# Mutational analysis of a minibinder against D-aminoacyl-tRNA deacylase

The target is D-aminoacyl-tRNA deacylase.

Target sequence: MRVVIQRVNHAQVDIDGKTVGNIGKGFLLLVGIKNGDDLSVIKKAADKIAKMRIFEDEEGKTNLSLKDVNGEILSVSQFTLMANTKKGNRPSFVEAMRPPMSKELWEDFNKELENDGFHVETGEFGADMKVSLENDGPFTIVLDL

Starting binder sequence: GYRWILEMKAPSDNEEELEASFRKFRRQLKKLLRGPDGEPAEAEELTSLRALLAELDADDEDQ

Predicted structure:
């Protein structure tokens, strides 16, 4: 499982000019599911994201978690995040888990985040999506499990 | 902060379209390496993103 974690002041997903997900301060998550991922990996990823201390406190130190800042989550499934680009090869997507199981695991991941107490908004699995964000950075963490 | 747009394309059965979608996504992801002024940032908080992009860019030997 691979997650790109982007700290944002706000983010939204538009599909065909309609906003389907919208958050304020928090995380944009770009989520890739690979072959072999299971509920154990999903729960571990959600736990790490919930506990990650990457928001600045009043002294400007990154001591605060997403929960400490009442942050929200926008979760977006990204199939090509699992691309394999070994030297001399065209990009390969054979390691990316196929639907319906990849969709189910992504939904289970979002549910684990909700169970941790976060407001979670999502894109639409397998859709053409326009993701707009105000970057709260530069601050981007890649979680590889 | 500064604003980004990431265009996410549906997966395609056509390999050329899927590869083009990946290359577009990779270019858009590289924009997250920029600071508020739009210039490349040298923040420690980007270390894992740089590692990912080095992996995803198999032909880029100086990135």
């Amino acid at each position: 499982m691979r997650v790109v974690i982007q700290r944002v002041n706000h983010a939204q997903v538009d599909i065909d000019g309609k906003t389907v997900g919208n958050i304020g301060k928090g995380f944009l998550l770009l989520v890739g599911i690979k072959n072999g991922d299971d509920l154990s990996v999903i729960k571990k990823a959600a736990d790490k994201i919930a506990k990650m201390r990457i928001f600045e406190d009043e002294e400007g130190k990154t001591n605060l978690s997403l929960k400490d800042v009442n942050g929200e989550i926008l979760s977006v499934s990204q199939f090509t995040l699992m691309a394999n680009t070994k030297k001399g090869n065209r990009p390969s997507f054979v390691e990316a888990m196929r639907p319906p199981m990849s969709k189910e695991l992504w939904e289970d991941f979002n549910k684990e985040l909700e169970n941790d107490g976060f407001h979670v908004e999502t894109g639409e699995f397998g859709a053409d999506m326009k993701v707009s964000l105000e970057n709260d950075g530069p601050f981007t963490i890649v979680l590889d499990l | 902060g500064y604003r980004w747009i990431l265009e996410m394309k549906a997966p395609s059965d056509n390999e050329e379209e899927l590869e083009a979608s990946f290359r577009k996504f990779r270019r858009q992801l590289k924009k997250l390496l920029r600071g508020p002024d739009g210039e490349p940032a040298e923040a420690e908080e980007l270390t894992s993103l740089r590692a990912l992009l080095a992996e995803l860019d198999a032909d880029d030997e100086d990135q």

All structures and binding effects described here are computed, and none has been measured.

## 1. Leu6→Ile

The predicted effect of Leu6→Ile on binding, relative to the starting design, is essentially nil. At this position in the binder's strand, either residue forms a backbone hydrogen bond with target Val131 and packs against target Leu133, so the branching of the side chain seems unimportant. The starting design remains the template, the design on which the next mutation is made.

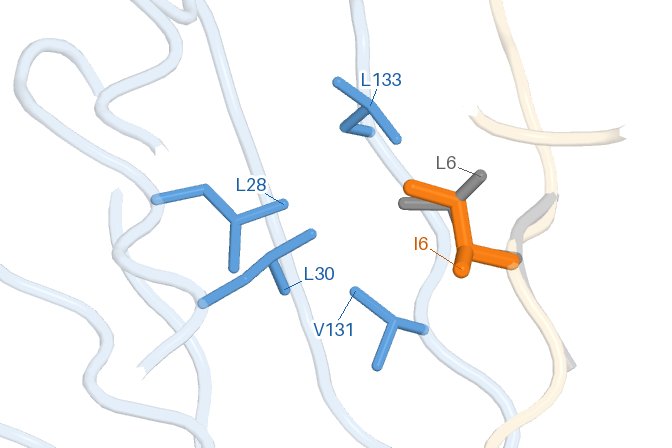
Leu6→Ile beside target Val131 and Leu133, with the old side chain gray, the new one orange and target residues blue. Throughout, dashed lines are the polar contacts of just the one model drawn; the description keeps to bonds found in a majority of the models.

## 2. Ser21→Ala

The Ser21→Ala mutation is predicted to spare affinity. Ser21, in the binder's first helix, only grazes target Thr80, and alanine makes no steady contact, suggesting that the hydroxyl contributes little. The template is unchanged.

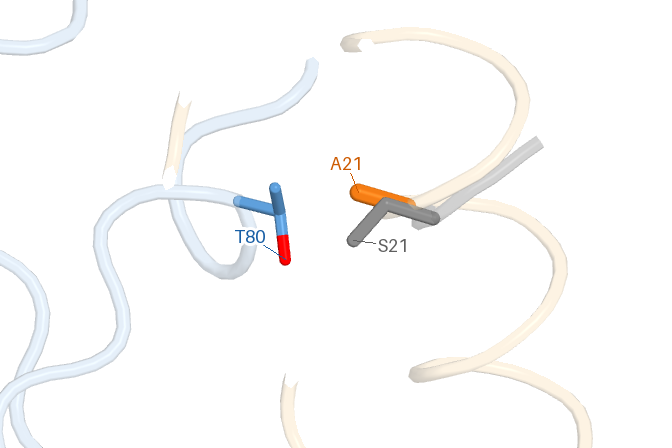
Ser21→Ala beside target Thr80.

## 3. Leu46→Tyr/Ala58→Ile

The Leu46→Tyr/Ala58→Ile variant is expected to bind far worse than the template. Leu46, in a binder loop, lies against target Pro138 and Thr140, whereas tyrosine keeps only Pro138. In the binder's second helix, Ile58 extends alanine's contact with target Thr85 to Asn89 and Pro91. Binder Ala41 and Leu49 also lose contact with target Pro138 and Val142, respectively. Added bulk may unsettle this region, but neither mutation can be blamed individually, and both are dropped.

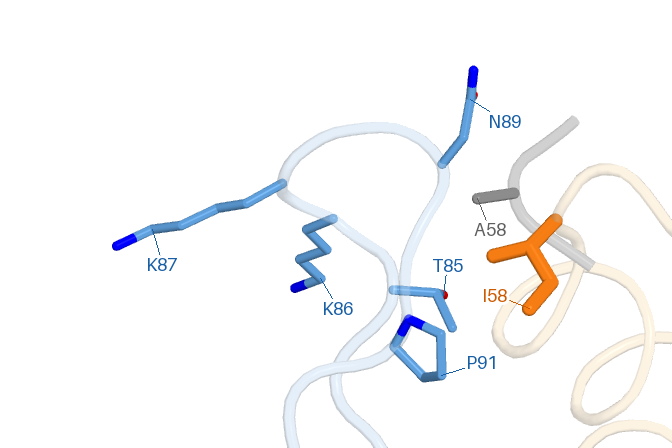
Ala58→Ile beside target Thr85, Asn89 and Pro91.

## 4. Leu32→Phe

Following Leu32→Phe, the target is predicted to be bound less well than by the template. Leu32, in the binder's first helix, rests on target Gln6, while phenylalanine meets target Asn135 and Pro138 instead. Binder Tyr2 loses a hydrogen bond to target Asn135, and binder Trp4 and Leu6 stop packing against target Asn135 and Leu133, respectively. The ring may therefore disturb the neighboring strand. Leucine is retained.

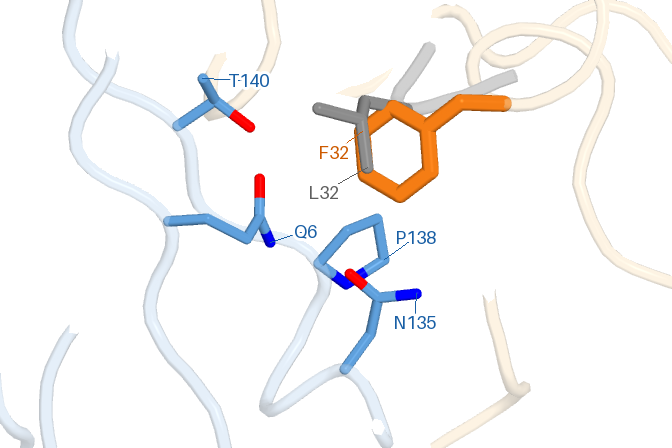
Leu32→Phe beside target Gln6, Asn135 and Pro138.

## 5. Ser48→Asp/Leu56→Ala

What Ser48→Asp/Leu56→Ala does to predicted binding is reduce it greatly. In the binder's second helix, Ser48 packs against target Val142 and hydrogen-bonds to its backbone, while Leu56 lightly brushes target Arg2, Leu81, Ala83 and Thr85. The variant cannot be placed reliably on the target, so its contacts offer no explanation, and this round cannot separate the two mutations. The template stands.

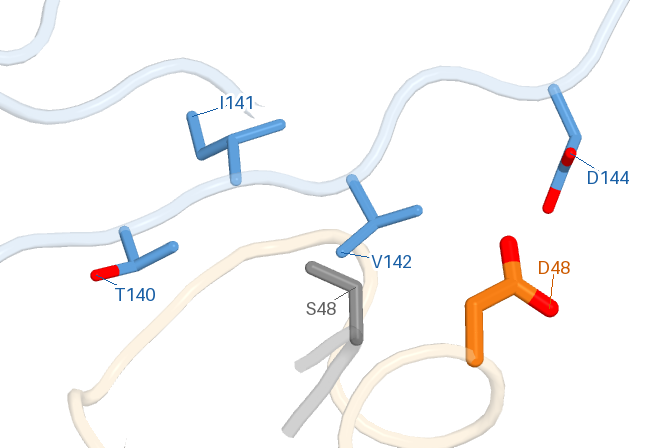
Ser48→Asp with target Ile141, Val142 and Asp144.

## 6. Trp4→Tyr/Met8→Leu

The Trp4→Tyr/Met8→Leu double mutation boosts predicted affinity. Both positions lie in the binder's strand and keep their backbone hydrogen bonds, to target Leu133 and Met129, respectively. Tyr4 preserves tryptophan's packing against target Leu133 and Asn135 and adds a hydrogen bond to Asn135. Binder Met8 touches target Leu30, Gln78, Met129 and Val131, whereas leucine packs only against Val131. Elsewhere, binder Arg3 gains a salt bridge to target Glu134.

The new polar contacts may help, as may leucine's lower flexibility, but neither mutation is tested alone. The variant becomes the template.

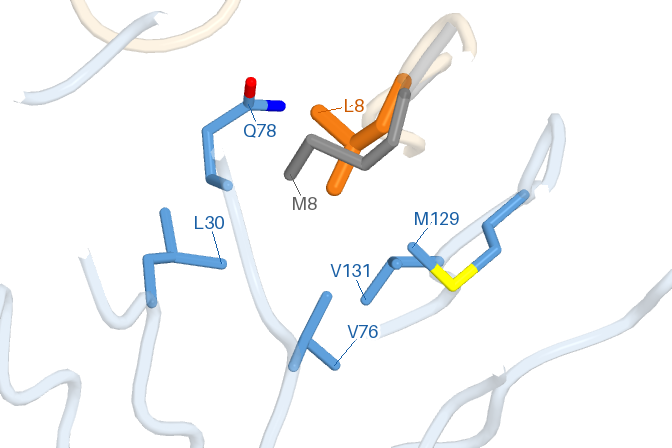
Met8→Leu beside target Leu30, Gln78, Met129 and Val131.

## 7. Tyr2→Phe

The Tyr2→Phe variant is expected to bind about as well as the new template. This residue near the binder's N terminus engages target Asn135 through backbone hydrogen bonds, which phenylalanine preserves, so the hydroxyl appears dispensable. The template keeps tyrosine.

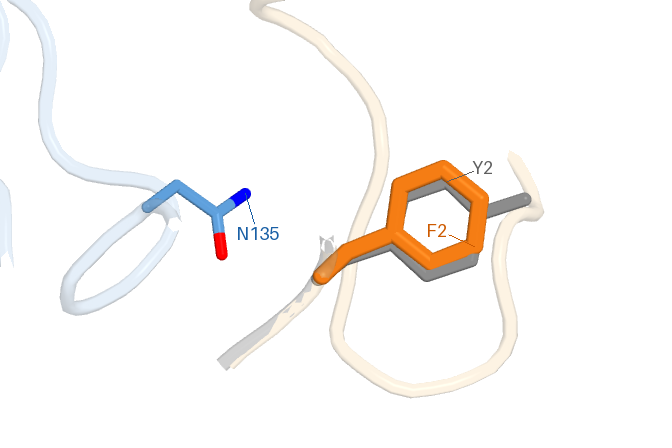
Tyr2→Phe beside target Asn135.

## 8. Leu8→Ile/Glu19→Ala

Following Leu8→Ile/Glu19→Ala, modelled binding stays close to that of the template. Binder Ile8 keeps the strand's backbone hydrogen bond but packs against target Gln78 and Met129 in place of Val131. In the binder's first helix, Ala19 gives up glutamate's salt bridge and packing with target Arg90 while still touching target Pro91. The salt bridge seems inessential, although the mutations could offset each other. Neither is carried forward.

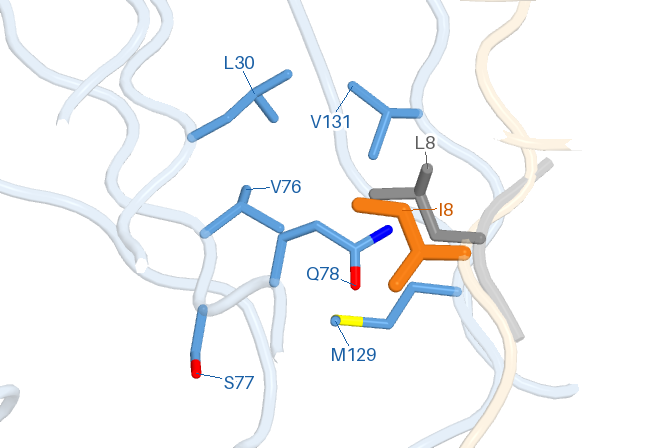
Leu8→Ile beside target Gln78, Met129 and Val131.

## 9. Leu8→Ile

On its own, Leu8→Ile does essentially nothing to predicted binding. Packing shifts from target Val131 to Met129, and the backbone hydrogen bond persists. Either aliphatic shape appears to fit, which also implies that Glu19→Ala costs little in round 8. The template is unchanged.

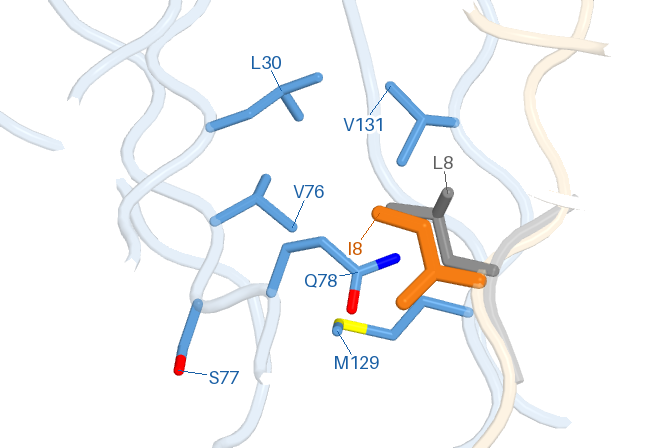
Leu8→Ile with target Leu30, Val76, Met129 and Val131.

## 10. Arg34→Gln/Ala43→Leu

The Arg34→Gln/Ala43→Leu mutations leave computed affinity about the same. Both lie in the loop between the binder's helices. Gln34, like arginine, only skims target Asn135 and Pro138, while the longer Leu43 turns a marginal contact with target Pro138 into packing. Binder Leu46 gains contact with target Phe139, but binder Arg3 loses its salt bridge. The extra packing brings no evident net benefit, and the pair is set aside.

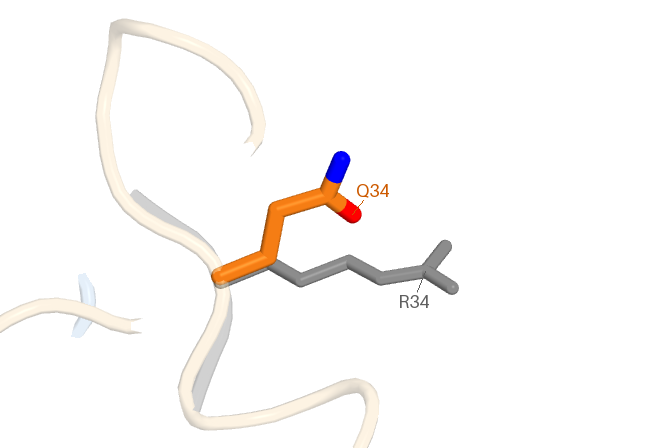
Arg34→Gln, with no target residue near enough to be drawn.

## 11. Glu45→Gly

The Glu45→Gly variant is predicted to bind about as well as the template. Glycine removes this binder loop residue's packing against target Phe139 but keeps its backbone hydrogen bond with target Thr140, which may suffice in this template. Glutamate stays.

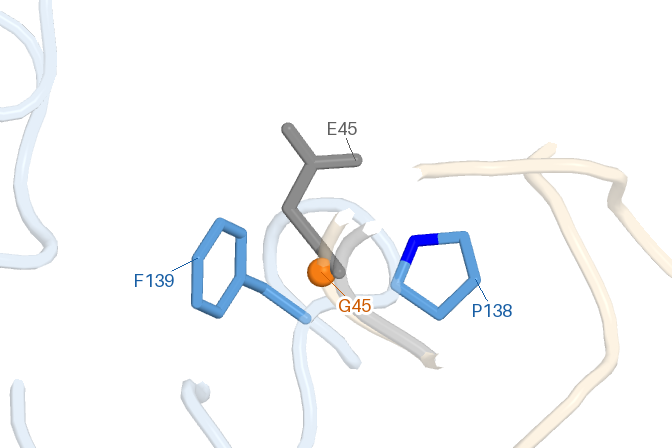
Glu45→Gly beside target Pro138 and Phe139.

## 12. Ser48→Asp

Following Ser48→Asp, the target is expected to be bound better than by the template. Binder Asp48 retains serine's packing against target Val142 and a hydrogen bond to its backbone, and it also reaches target Ile141. A carboxylate is a good acceptor for a backbone amide and may anchor the binder's second helix more firmly.

This result points to Leu56→Ala, or the combination, as the cause of the loss in round 5, although the template has changed since. Asp48 joins the template.

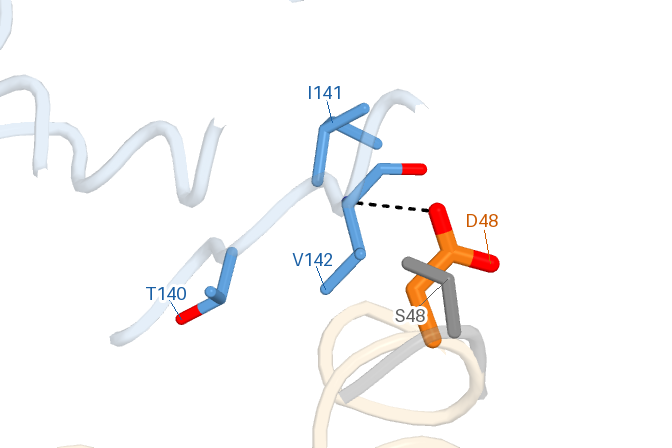
Ser48→Asp beside target Thr140, Ile141 and Val142.

## 13. Glu45→Gly

In the template carrying Asp48, the effect of Glu45→Gly is to reduce predicted binding. As in round 11, packing against target Phe139 disappears and the backbone bond to target Thr140 remains, so the contacts do not explain the different outcome. Glycine's flexibility might cost more with aspartate nearby. Glutamate is retained.

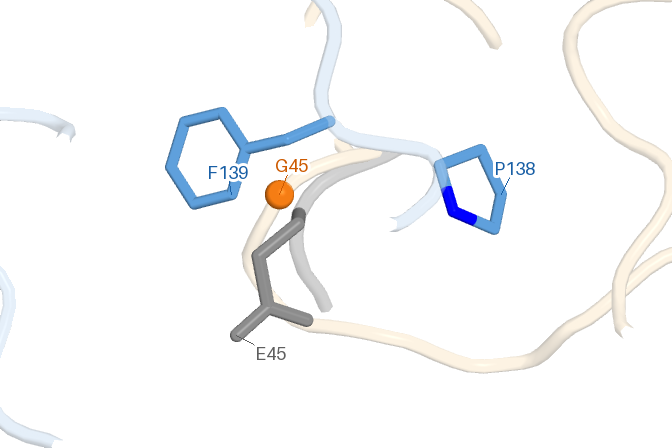
Glu45→Gly with target Pro138 and Phe139.

## 14. Glu19→Ile

The Glu19→Ile mutation preserves modelled affinity. Isolitary of charge, it cannot form the salt bridge with target Arg90, but isoleucine still packs against target Arg90 and Pro91. Binder Glu16 now pairs with that arginine and may compensate, although round 8 already suggests that the bridge matters little. The template is unchanged.

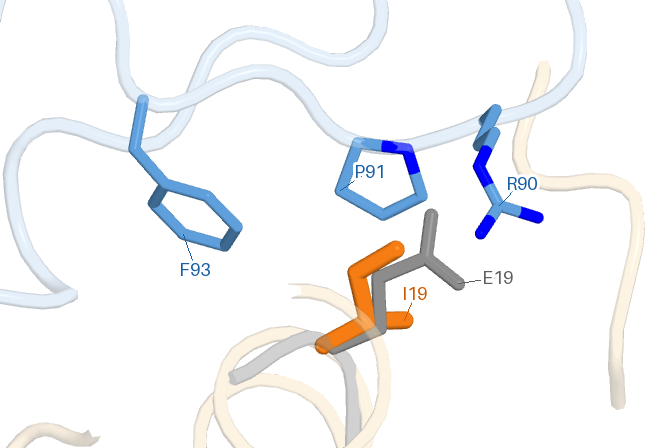
Glu19→Ile beside target Arg90, Pro91 and Phe93.

## 15. Arg3→Ser

The Arg3→Ser variant is predicted to bind better than the template. Arg3, in the binder's strand, lies against target Glu134, whereas serine makes only glancing contact with target Leu133 and Glu134. No new interaction accounts for the gain. Ser3 is carried into the template.

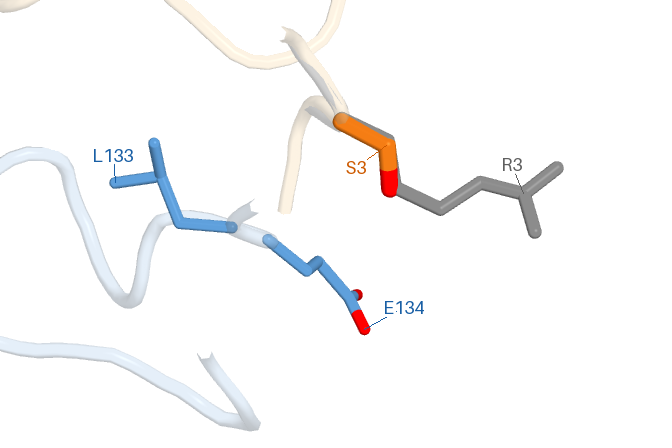
Arg3→Ser beside target Leu133 and Glu134.

## 16. Asp59→Leu

Following Asp59→Leu, the target is expected to be bound about as well as by the template. Asp59, in the binder's second helix, touches target Asn89. Leucine instead packs against target Thr85 and Pro91 and forms a backbone hydrogen bond with target Arg90. Meanwhile, target Thr85 loses its packing with binder Phe22 and its hydrogen bond with binder Glu55, so gains and losses may cancel. The mutation is not kept.

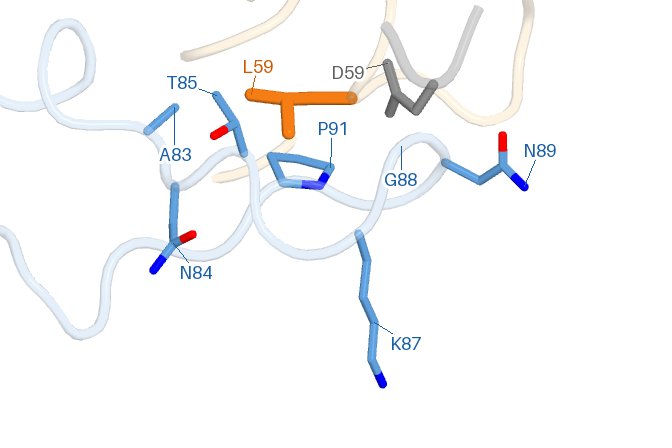
Asp59→Leu beside target Thr85, Asn89 and Pro91.

## Final design and target preferences

The best design is the template from round 15, carrying Arg3→Ser/Trp4→Tyr/Met8→Leu/Ser48→Asp. It is predicted to bind far better than the starting design, and its interface is modelled with confidence.

Final binder sequence: GYSYILELKAPSDNEEELEASFRKFRRQLKKLLRGPDGEPAEAEELTDLRALLAELDADDEDQ

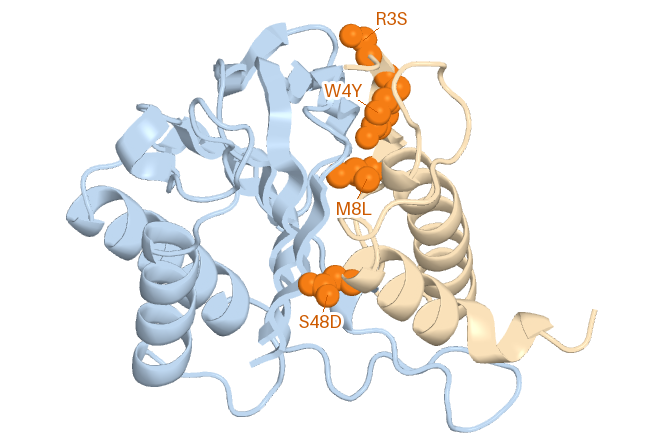
The final complex, with the target pale blue, the binder pale orange and side chains that differ from the start as orange spheres.

The predictions favor a binder whose residues 2, 4, 6 and 8 pair through their backbones with target Asn135, Leu133, Val131 and Met129. Tyr4 and Leu8 are favored as a pair, and serine is preferred to arginine at position 3. Isoleucine also serves at 6 or 8, as does phenylalanine at 2.

In the binder's first helix, hydrophobic Leu18, Phe22 and Phe25 cover the target surface around Phe79, Leu81 and Phe93, although no round varies them. Binder positions 19 and 21 tolerate nonpolar replacements. Further along, the predictions favor keeping binder Glu45 against target Phe139 and placing aspartate at 48 beside the backbone of target Val142. Binder Leu46, Leu49 and Leu52 supply nonpolar packing, and binder Glu55 pairs with target Arg2.

The predictions disfavor phenylalanine at binder position 32, glycine at 45 once Asp48 is present, and the combinations Leu46→Tyr/Ala58→Ile and Ser48→Asp/Leu56→Ala, so leucine is the safer choice at 32, 46 and 56.